Q: What chemical problem does this site pose for an antibody?

A: The target is a lipocalin family protein from Fluviicola. Its site spans strands and loops where acidic and basic side chains lie among aromatic and aliphatic ones, so a binder has to cover greasy patches while accommodating charges of both signs. All structures and effects described here come from computation, not measurement.

Q: Here is the target: MKFGFLALLVLITCSCKTKESTPYSSLQNTTWSWVSTTQDSTFYEDTASSSNSQVLTFIDYKNLEWKRNDSVFYTGLFVYHSKVSVLTGTHELIMDLTGIPDGYIIDRLVDTLWLREDIASGSKTYRYLKTN

And here is the starting antibody Fv: VH: DVQLQESGPSLVKPSQTLSLTCSVTGDSITKGEWSWIRKFPGNRLEYMGYVYNDGDTSYNPSLKSRISITRDTSKNQYYLDLNSVTTEDTATYYCANLNRDYWGQGTLVTVSA VL: DIVLTQSPATLSVTPGNSVSLSCRASQSVGEELHWYQQKSHESPRLLIKFTSILLSGIPSRFSGSGSGTDFTLSINSVETEDFGMYFCQQTGSSPVTFGGGTKLEIK

The two are predicted to dock like this:
Amino acid sequence: MKFGFLALLVLITCSCKTKESTPYSSLQNTTWSWVSTTQDSTFYEDTASSSNSQVLTFIDYKNLEWKRNDSVFYTGLFVYHSKVSVLTGTHELIMDLTGIPDGYIIDRLVDTLWLREDIASGSKTYRYLKTN
Amino acid sequence: DVQLQESGPSLVKPSQTLSLTCSVTGDSITKGEWSWIRKFPGNRLEYMGYVYNDGDTSYNPSLKSRISITRDTSKNQYYLDLNSVTTEDTATYYCANLNRDYWGQGTLVTVSA
Amino acid sequence: DIVLTQSPATLSVTPGNSVSLSCRASQSVGEELHWYQQKSHESPRLLIKFTSILLSGIPSRFSGSGSGTDFTLSINSVETEDFGMYFCQQTGSSPVTFGGGTKLEIK
Repeated sequence: MKFGFLALLVLITCSCKTKESTPYSSLQNTTWSWVSTTQDSTFYEDTASSSNSQVLTFIDYKNLEWKRNDSVFYTGLFVYHSKVSVLTGTHELIMDLTGIPDGYIIDRLVDTLWLREDIASGSKTYRYLKTN
Repeated sequence: DVQLQESGPSLVKPSQTLSLTCSVTGDSITKGEWSWIRKFPGNRLEYMGYVYNDGDTSYNPSLKSRISITRDTSKNQYYLDLNSVTTEDTATYYCANLNRDYWGQGTLVTVSA
Repeated sequence: DIVLTQSPATLSVTPGNSVSLSCRASQSVGEELHWYQQKSHESPRLLIKFTSILLSGIPSRFSGSGSGTDFTLSINSVETEDFGMYFCQQTGSSPVTFGGGTKLEIK
């Protein structure tokens, strides 16, 4: 019985080494208050206020909730990829959301969260502060 | 092809302001994070600060009272000003966009009386 | 400030052998740990971002692992072009900091 249990644990740990969907645990169970959105090569800026708020919650290892002004704007699955960005031309950490066609390049993910749309031009950058 | 090039004096006297320019070609400084990094004798690297695509800056607290990073988007240049220098500020100064791995060649600045 | 301690300071290796370079953070940086190579008279070059993401054009003999406070850069079968300085960098907490470096040299 102990040998079978140990063999199962070894198999489980081996499967956790796959690179196809690398979970970055720093985001799991975190909540993020939106600060601002800016757009490449423009003067566009949208900023948080008492009447203009967003909250992004990484509920667990795969589920994300995005609230805008206390109403749920998006609920879905997220996954991380290491893949070549159309914006930068090199490998980036990219988050994909179910039902959203373009991914987000993650530039920061510990104290602050910075997400850039992975599109060739006019990319928006979303910046958040951690609240938990 | 993106090129970053540092320019400015190679010798600065103590108590003066060190001023450097980074000229960027092949990409716009209105995109992403544009930084200054210095390497001291003995190979120690220090991140000095950045200017971001919205004009926001962030500085290393060890330099906060002395450092200013500014930009001119019409010239596609960004700048370092480091006030009240001492001999401990002698280093090779790099401009860089770390997220895209863009680096200048570095410029040695010596602070000496 | 988060202090990154790299060890060993110098690592002597015969080409063809494998090595591991250590970087330890004074507090957790999550996965926001990056590795640079700097050869004599050159600017630094990014090898790995976010602990384990190998940049385009970097040979597959380089790999990274770790999380939190303990990180490793591994080079499988060192080649002569790999000799030089290696620096780790964290961007998880402000200010951004670098490790003191490991010199990889021929034995």

Numbering runs sequentially along each chain. What does light T91L do?

A: The modelled interaction gets much weaker. Light Thr91, in CDR-L3, only grazes target Arg108. With the larger, nonpolar leucine there, the antibody cannot be placed reliably, so no new contacts explain the loss. The starting design remains the current lead.

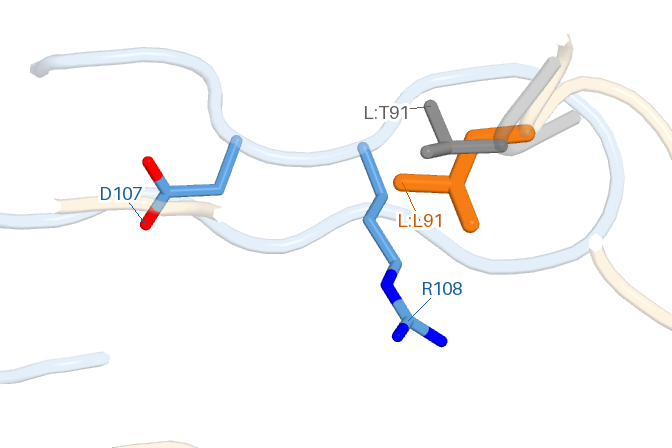
Light T91L beside target Asp107 and Arg108, with the old side chain gray, the new one orange and target residues blue. Only one of the repeated predictions is pictured each time, with dashes for its possible hydrogen bonds; the description keeps to bonds found in a majority of the models.

Q: What about light V29F + light K49Y?

A: Predicted binding is sharply reduced. Light Val29 in CDR-L1 brushes target Val110, while framework Lys49 forms a salt bridge with target Glu92. The new binding geometry is uncertain. Tyrosine cannot supply that positive charge, but the bulky phenylalanine could also be responsible.

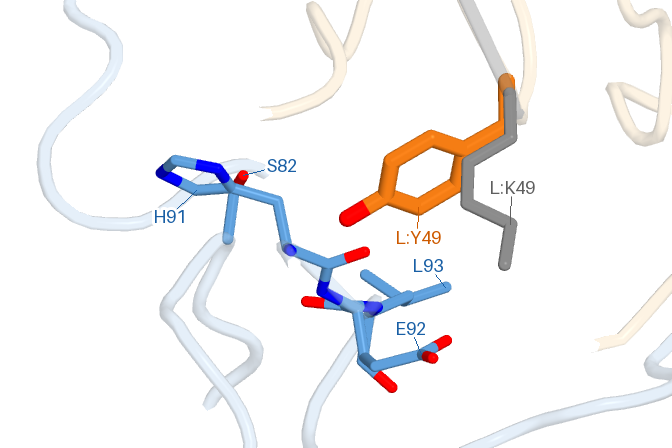
Light K49Y, overlaid on the earlier pose, near target Ser82, His91, Glu92 and Leu93.

Q: How does heavy T30S + heavy Y52L fare?

A: It comes out far behind in the prediction, with no dependable placement. Heavy Thr30 in CDR-H1 hardly reaches target Asp40 and Ser41, whereas heavy Tyr52 in CDR-H2 rests against target Trp114 and Thr125. Leucine may fit that surface poorly, though the two replacements cannot be separated.

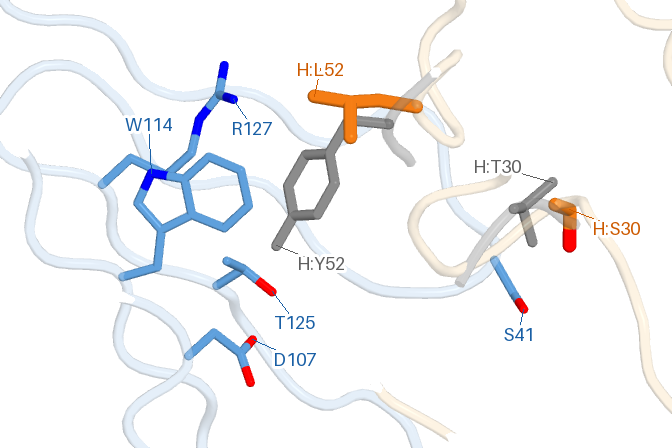
Heavy T30S + heavy Y52L, overlaid on the earlier pose, with target Ser41, Asp107, Trp114, Thr125 and Arg127.

Q: And heavy N99D + light F50Y?

A: The modelled interaction gets weaker. Heavy Asn99 in CDR-H3 lies at the fringe of target Glu92, Asp107 and Arg108. Light Phe50 in CDR-L2 sits against target Tyr24, Leu93, Asp107 and Leu109, with a backbone hydrogen bond to Tyr24. The new contacts are unresolved, but an acid near two acids, or a hydroxyl in a largely greasy patch, could be costly.

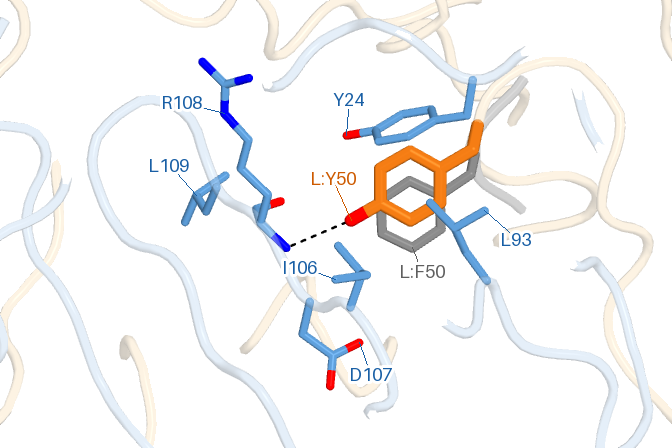
Light F50Y among target Tyr24, Leu93, Ile106, Asp107, Arg108 and Leu109.

Q: What happens with heavy G32L?

A: Predicted binding is greatly reduced. Heavy Gly32 in CDR-H1 has no steady contact with the target, and the leucine design finds no convincing position. The contacts do not explain this result.

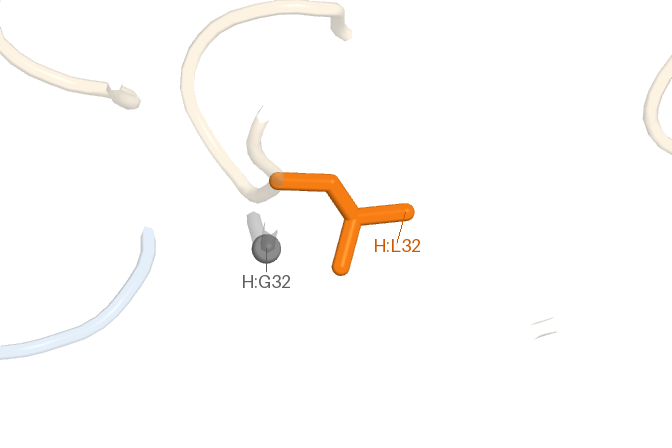
Heavy G32L, overlaid on the earlier pose, with no target residue close enough to draw.

Q: What does light I53T do?

A: This design falls far behind in the prediction. Light Ile53 in CDR-L2 leans on target Ser82 and Leu93. No reliable arrangement emerges with threonine, which is smaller and more polar and probably covers Leu93 less well.

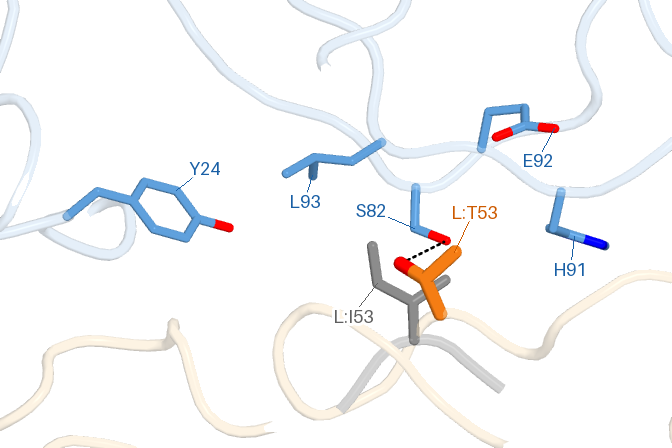
Light I53T near target Tyr24, Ser82, His91, Glu92 and Leu93.

Q: How about heavy Y50R?

A: The modelled interaction becomes far weaker, and the docking uncertain. Heavy Tyr50 in CDR-H2 lies against target Trp114. Arginine trades that ring for a flexible, charged chain, which may be unwelcome with target Arg108 nearby.

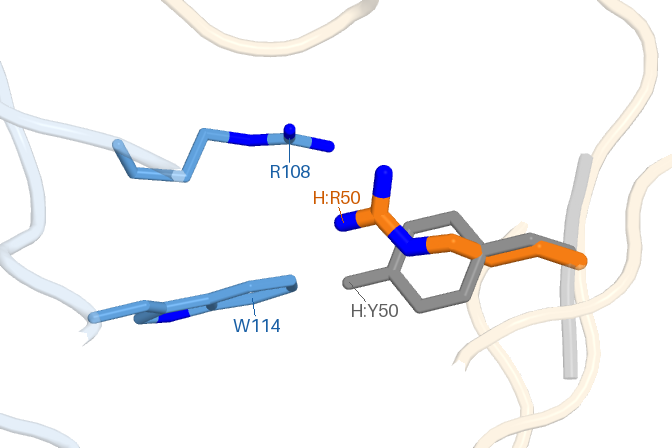
Heavy Y50R, overlaid on the earlier pose, with target Arg108 and Trp114.

Q: And heavy K31N?

A: Predicted binding is again much reduced. Heavy Lys31 in CDR-H1 rests on target Asp40. The asparagine design has no trustworthy geometry, but a shorter, neutral side chain plausibly loses both reach and attraction to that acid.

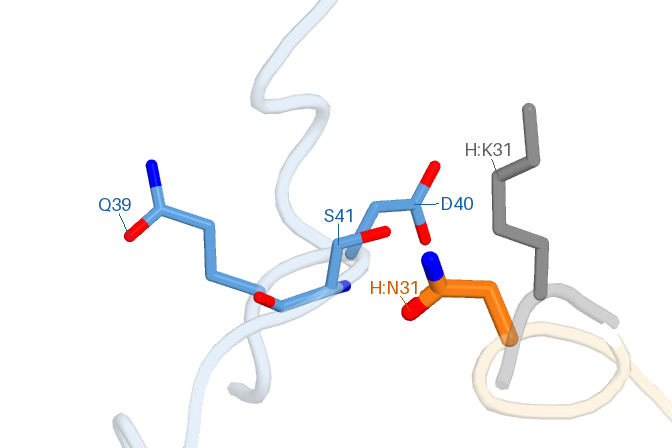
Heavy K31N, overlaid on the earlier pose, beside target Gln39, Asp40 and Ser41.

Q: What comes of light E32D + light T91L?

A: The pair comes out ahead in the prediction and becomes the current lead. Light Glu32 in CDR-L1 lay against target Arg108 and hydrogen-bonded to the backbone of Leu109 and Val110. The shorter Asp32 instead forms a salt bridge with Arg108, hydrogen-bonds to target Tyr24 and Ser26, and presses against Tyr24.

Light Leu91 now packs against Arg108, which threonine only grazed, and makes a backbone-to-backbone hydrogen bond with target Val110. Light Phe50 also gains contact with Arg108, and light Glu31 a backbone hydrogen bond to target Ser26. Since T91L alone was heavily penalized, the shorter acid may make room for leucine. E32D alone is untested.

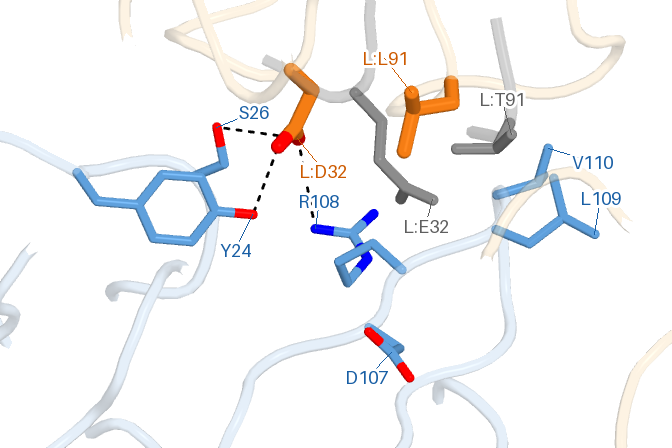
Light E32D + light T91L with target Tyr24, Ser26, Asp107, Arg108, Leu109 and Val110.

Q: From that lead, what does light D32N + light F50N do?

A: The modelled interaction gets much weaker, with no settled placement. Neutral asparagine cannot keep light Asp32's salt bridge to target Arg108, and light Asn50 lacks the ring that covered target Tyr24, Leu93 and Arg108. Either loss could matter.

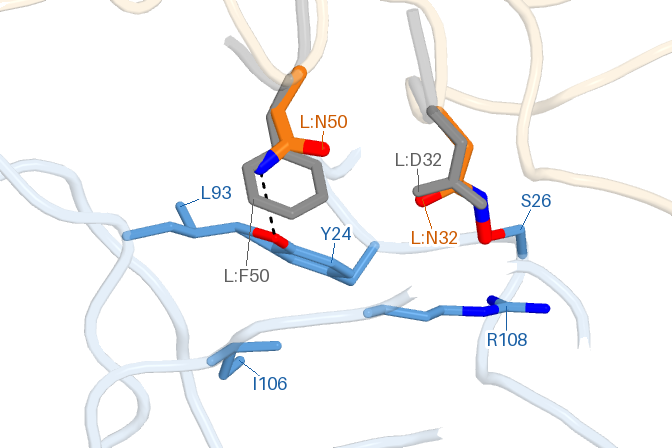
Light D32N + light F50N with target Tyr24, Ser26, Leu93, Ile106 and Arg108.

Q: What about heavy Y52A?

A: Predicted binding is improved, and this replacement joins the current lead. By this stage heavy Tyr52 only skims target Leu129, and alanine only skims target Arg127. The gains appear elsewhere: heavy Glu33 contacts target Thr112 and forms a salt bridge with Arg127, while heavy Asn53 hydrogen-bonds to target Ser36. Removing an underused ring may let its neighbors approach. The earlier leucine was bulkier, came with T30S, and replaced a tyrosine that was still well packed.

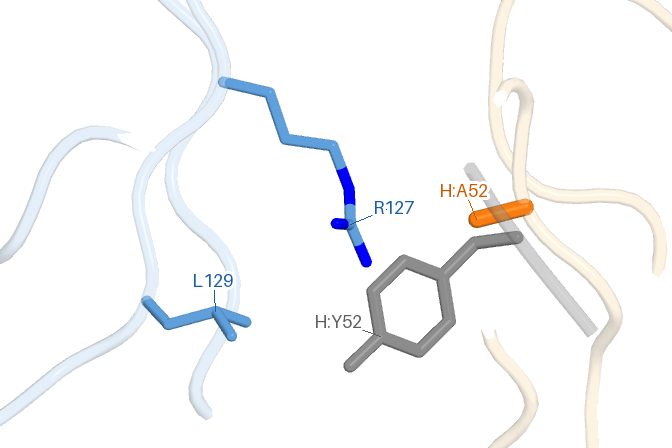
Heavy Y52A near target Arg127 and Leu129.

Q: How does heavy N99D + light F50I fare?

A: It lands far behind the current lead in the prediction. Heavy Asn99 rested against target Asp107, and aspartate now puts two negative charges together. Light Ile50 keeps phenylalanine's contacts with target Tyr24 and Leu93 but loses Arg108. Heavy Glu33 also loses its bonds to target Trp114 and Arg127, and heavy Tyr50 its contact with target Leu109. Repulsion would fit both N99D designs, but each also changes light Phe50.

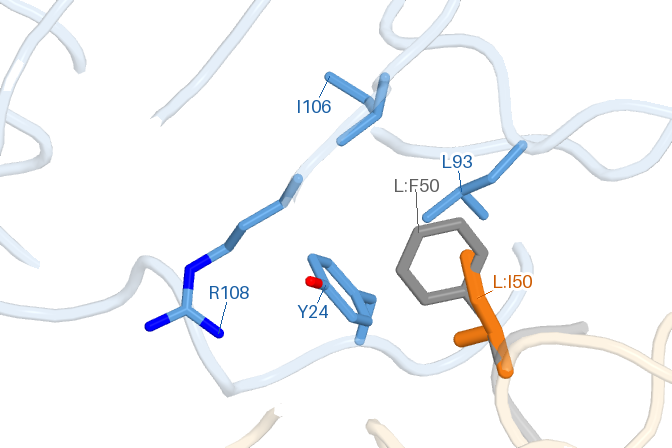
Light F50I with target Tyr24, Leu93, Ile106 and Arg108.

Q: And light I53K?

A: Predicted binding is steeply reduced. Light Ile53 fits against target Ser82, His91, Glu92 and Leu93, and the lysine design cannot be positioned with confidence despite that nearby acid. Together with the threonine result, this suggests a need for nonpolar bulk.

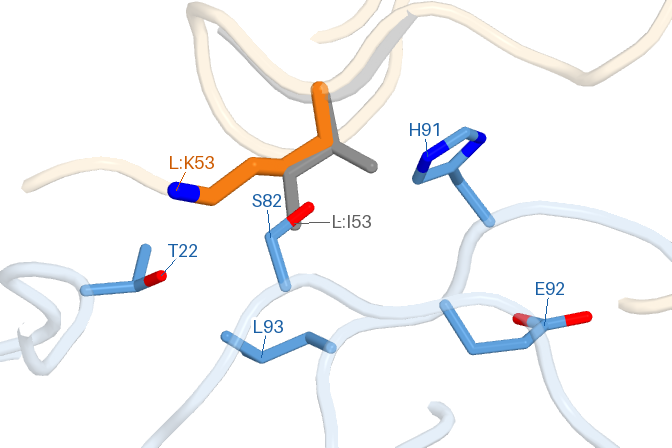
Light I53K, overlaid on the earlier pose, with target Thr22, Ser82, His91, Glu92 and Leu93.

Q: What does heavy G32L do in the current lead?

A: The modelled interaction gets stronger, and the replacement is kept. Glycine had only a marginal contact with target Trp114, and leucine has one with target Arg116. Heavy Lys31, Tyr50 and Ala52 gain packing against target Asp40, Trp114 and Arg127, respectively, while heavy Glu33 loses its contact with target Thr112 and its hydrogen bonds to Thr112 and Trp114. The benefit is probably indirect, perhaps through loop shape. Since G32L set the starting design far back, it evidently depends on the intervening replacements.

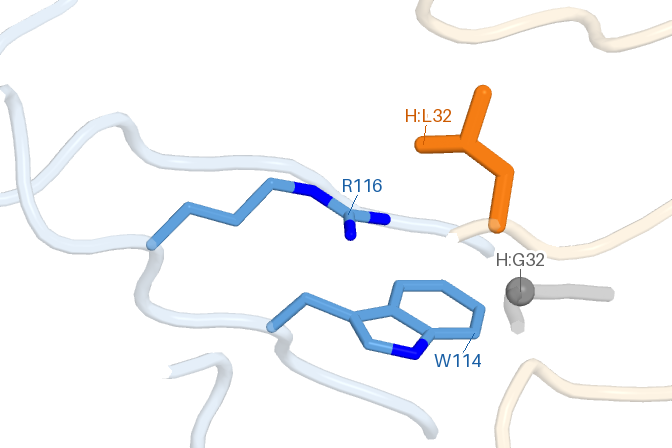
Heavy G32L near target Trp114 and Arg116.

Q: Which design is best overall?

A: The one carrying light E32D + light T91L + heavy Y52A + heavy G32L. Its predicted binding is greatly improved over the start, and its interface is modelled with confidence.

Its sequence is: VH: DVQLQESGPSLVKPSQTLSLTCSVTGDSITKLEWSWIRKFPGNRLEYMGYVANDGDTSYNPSLKSRISITRDTSKNQYYLDLNSVTTEDTATYYCANLNRDYWGQGTLVTVSA VL: DIVLTQSPATLSVTPGNSVSLSCRASQSVGEDLHWYQQKSHESPRLLIKFTSILLSGIPSRFSGSGSGTDFTLSINSVETEDFGMYFCQQLGSSPVTFGGGTKLEIK

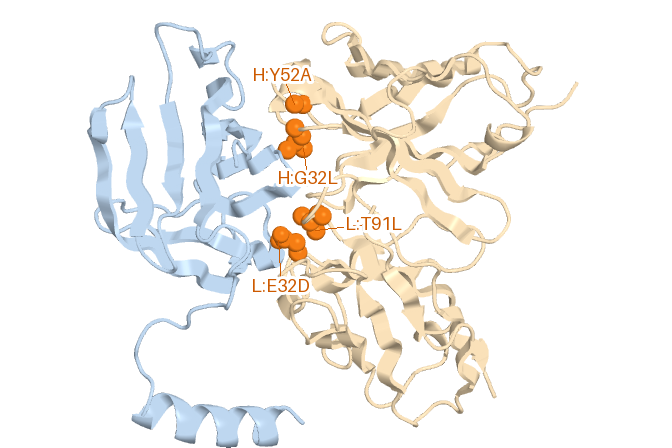
The final complex, with the target pale blue, the binder pale orange and side chains that differ from the start as orange spheres.

Q: What does this target want from a binder?

A: On the light chain, the predictions favor surrounding target Arg108 with a short acid at 32, leucine at 91 and phenylalanine at 50, whose ring also covers target Tyr24 and Leu93. They favor nonpolar Ile53 over Leu93 and positive Lys49 opposite target Glu92.

On the heavy chain, they favor aromatic Tyr50 against target Trp114, long Lys31 by target Asp40, and neutral Asn99 beside target Asp107. With the light-chain pair in place, a small residue suits 52, and leucine then suits 32. Salt bridges complete the modelled interface, though their contributions are untested: heavy Asp54 and Asp56 with target Arg127, heavy Glu33 with target Arg116, and heavy Arg100 with target Glu92 and Asp107.

The predictions argue against polar side chains at light 53 and arginine at heavy 50 and, less conclusively, against an acid at heavy 99 or replacing light Phe50. They also disfavor adding either leucine on its own to the starting design.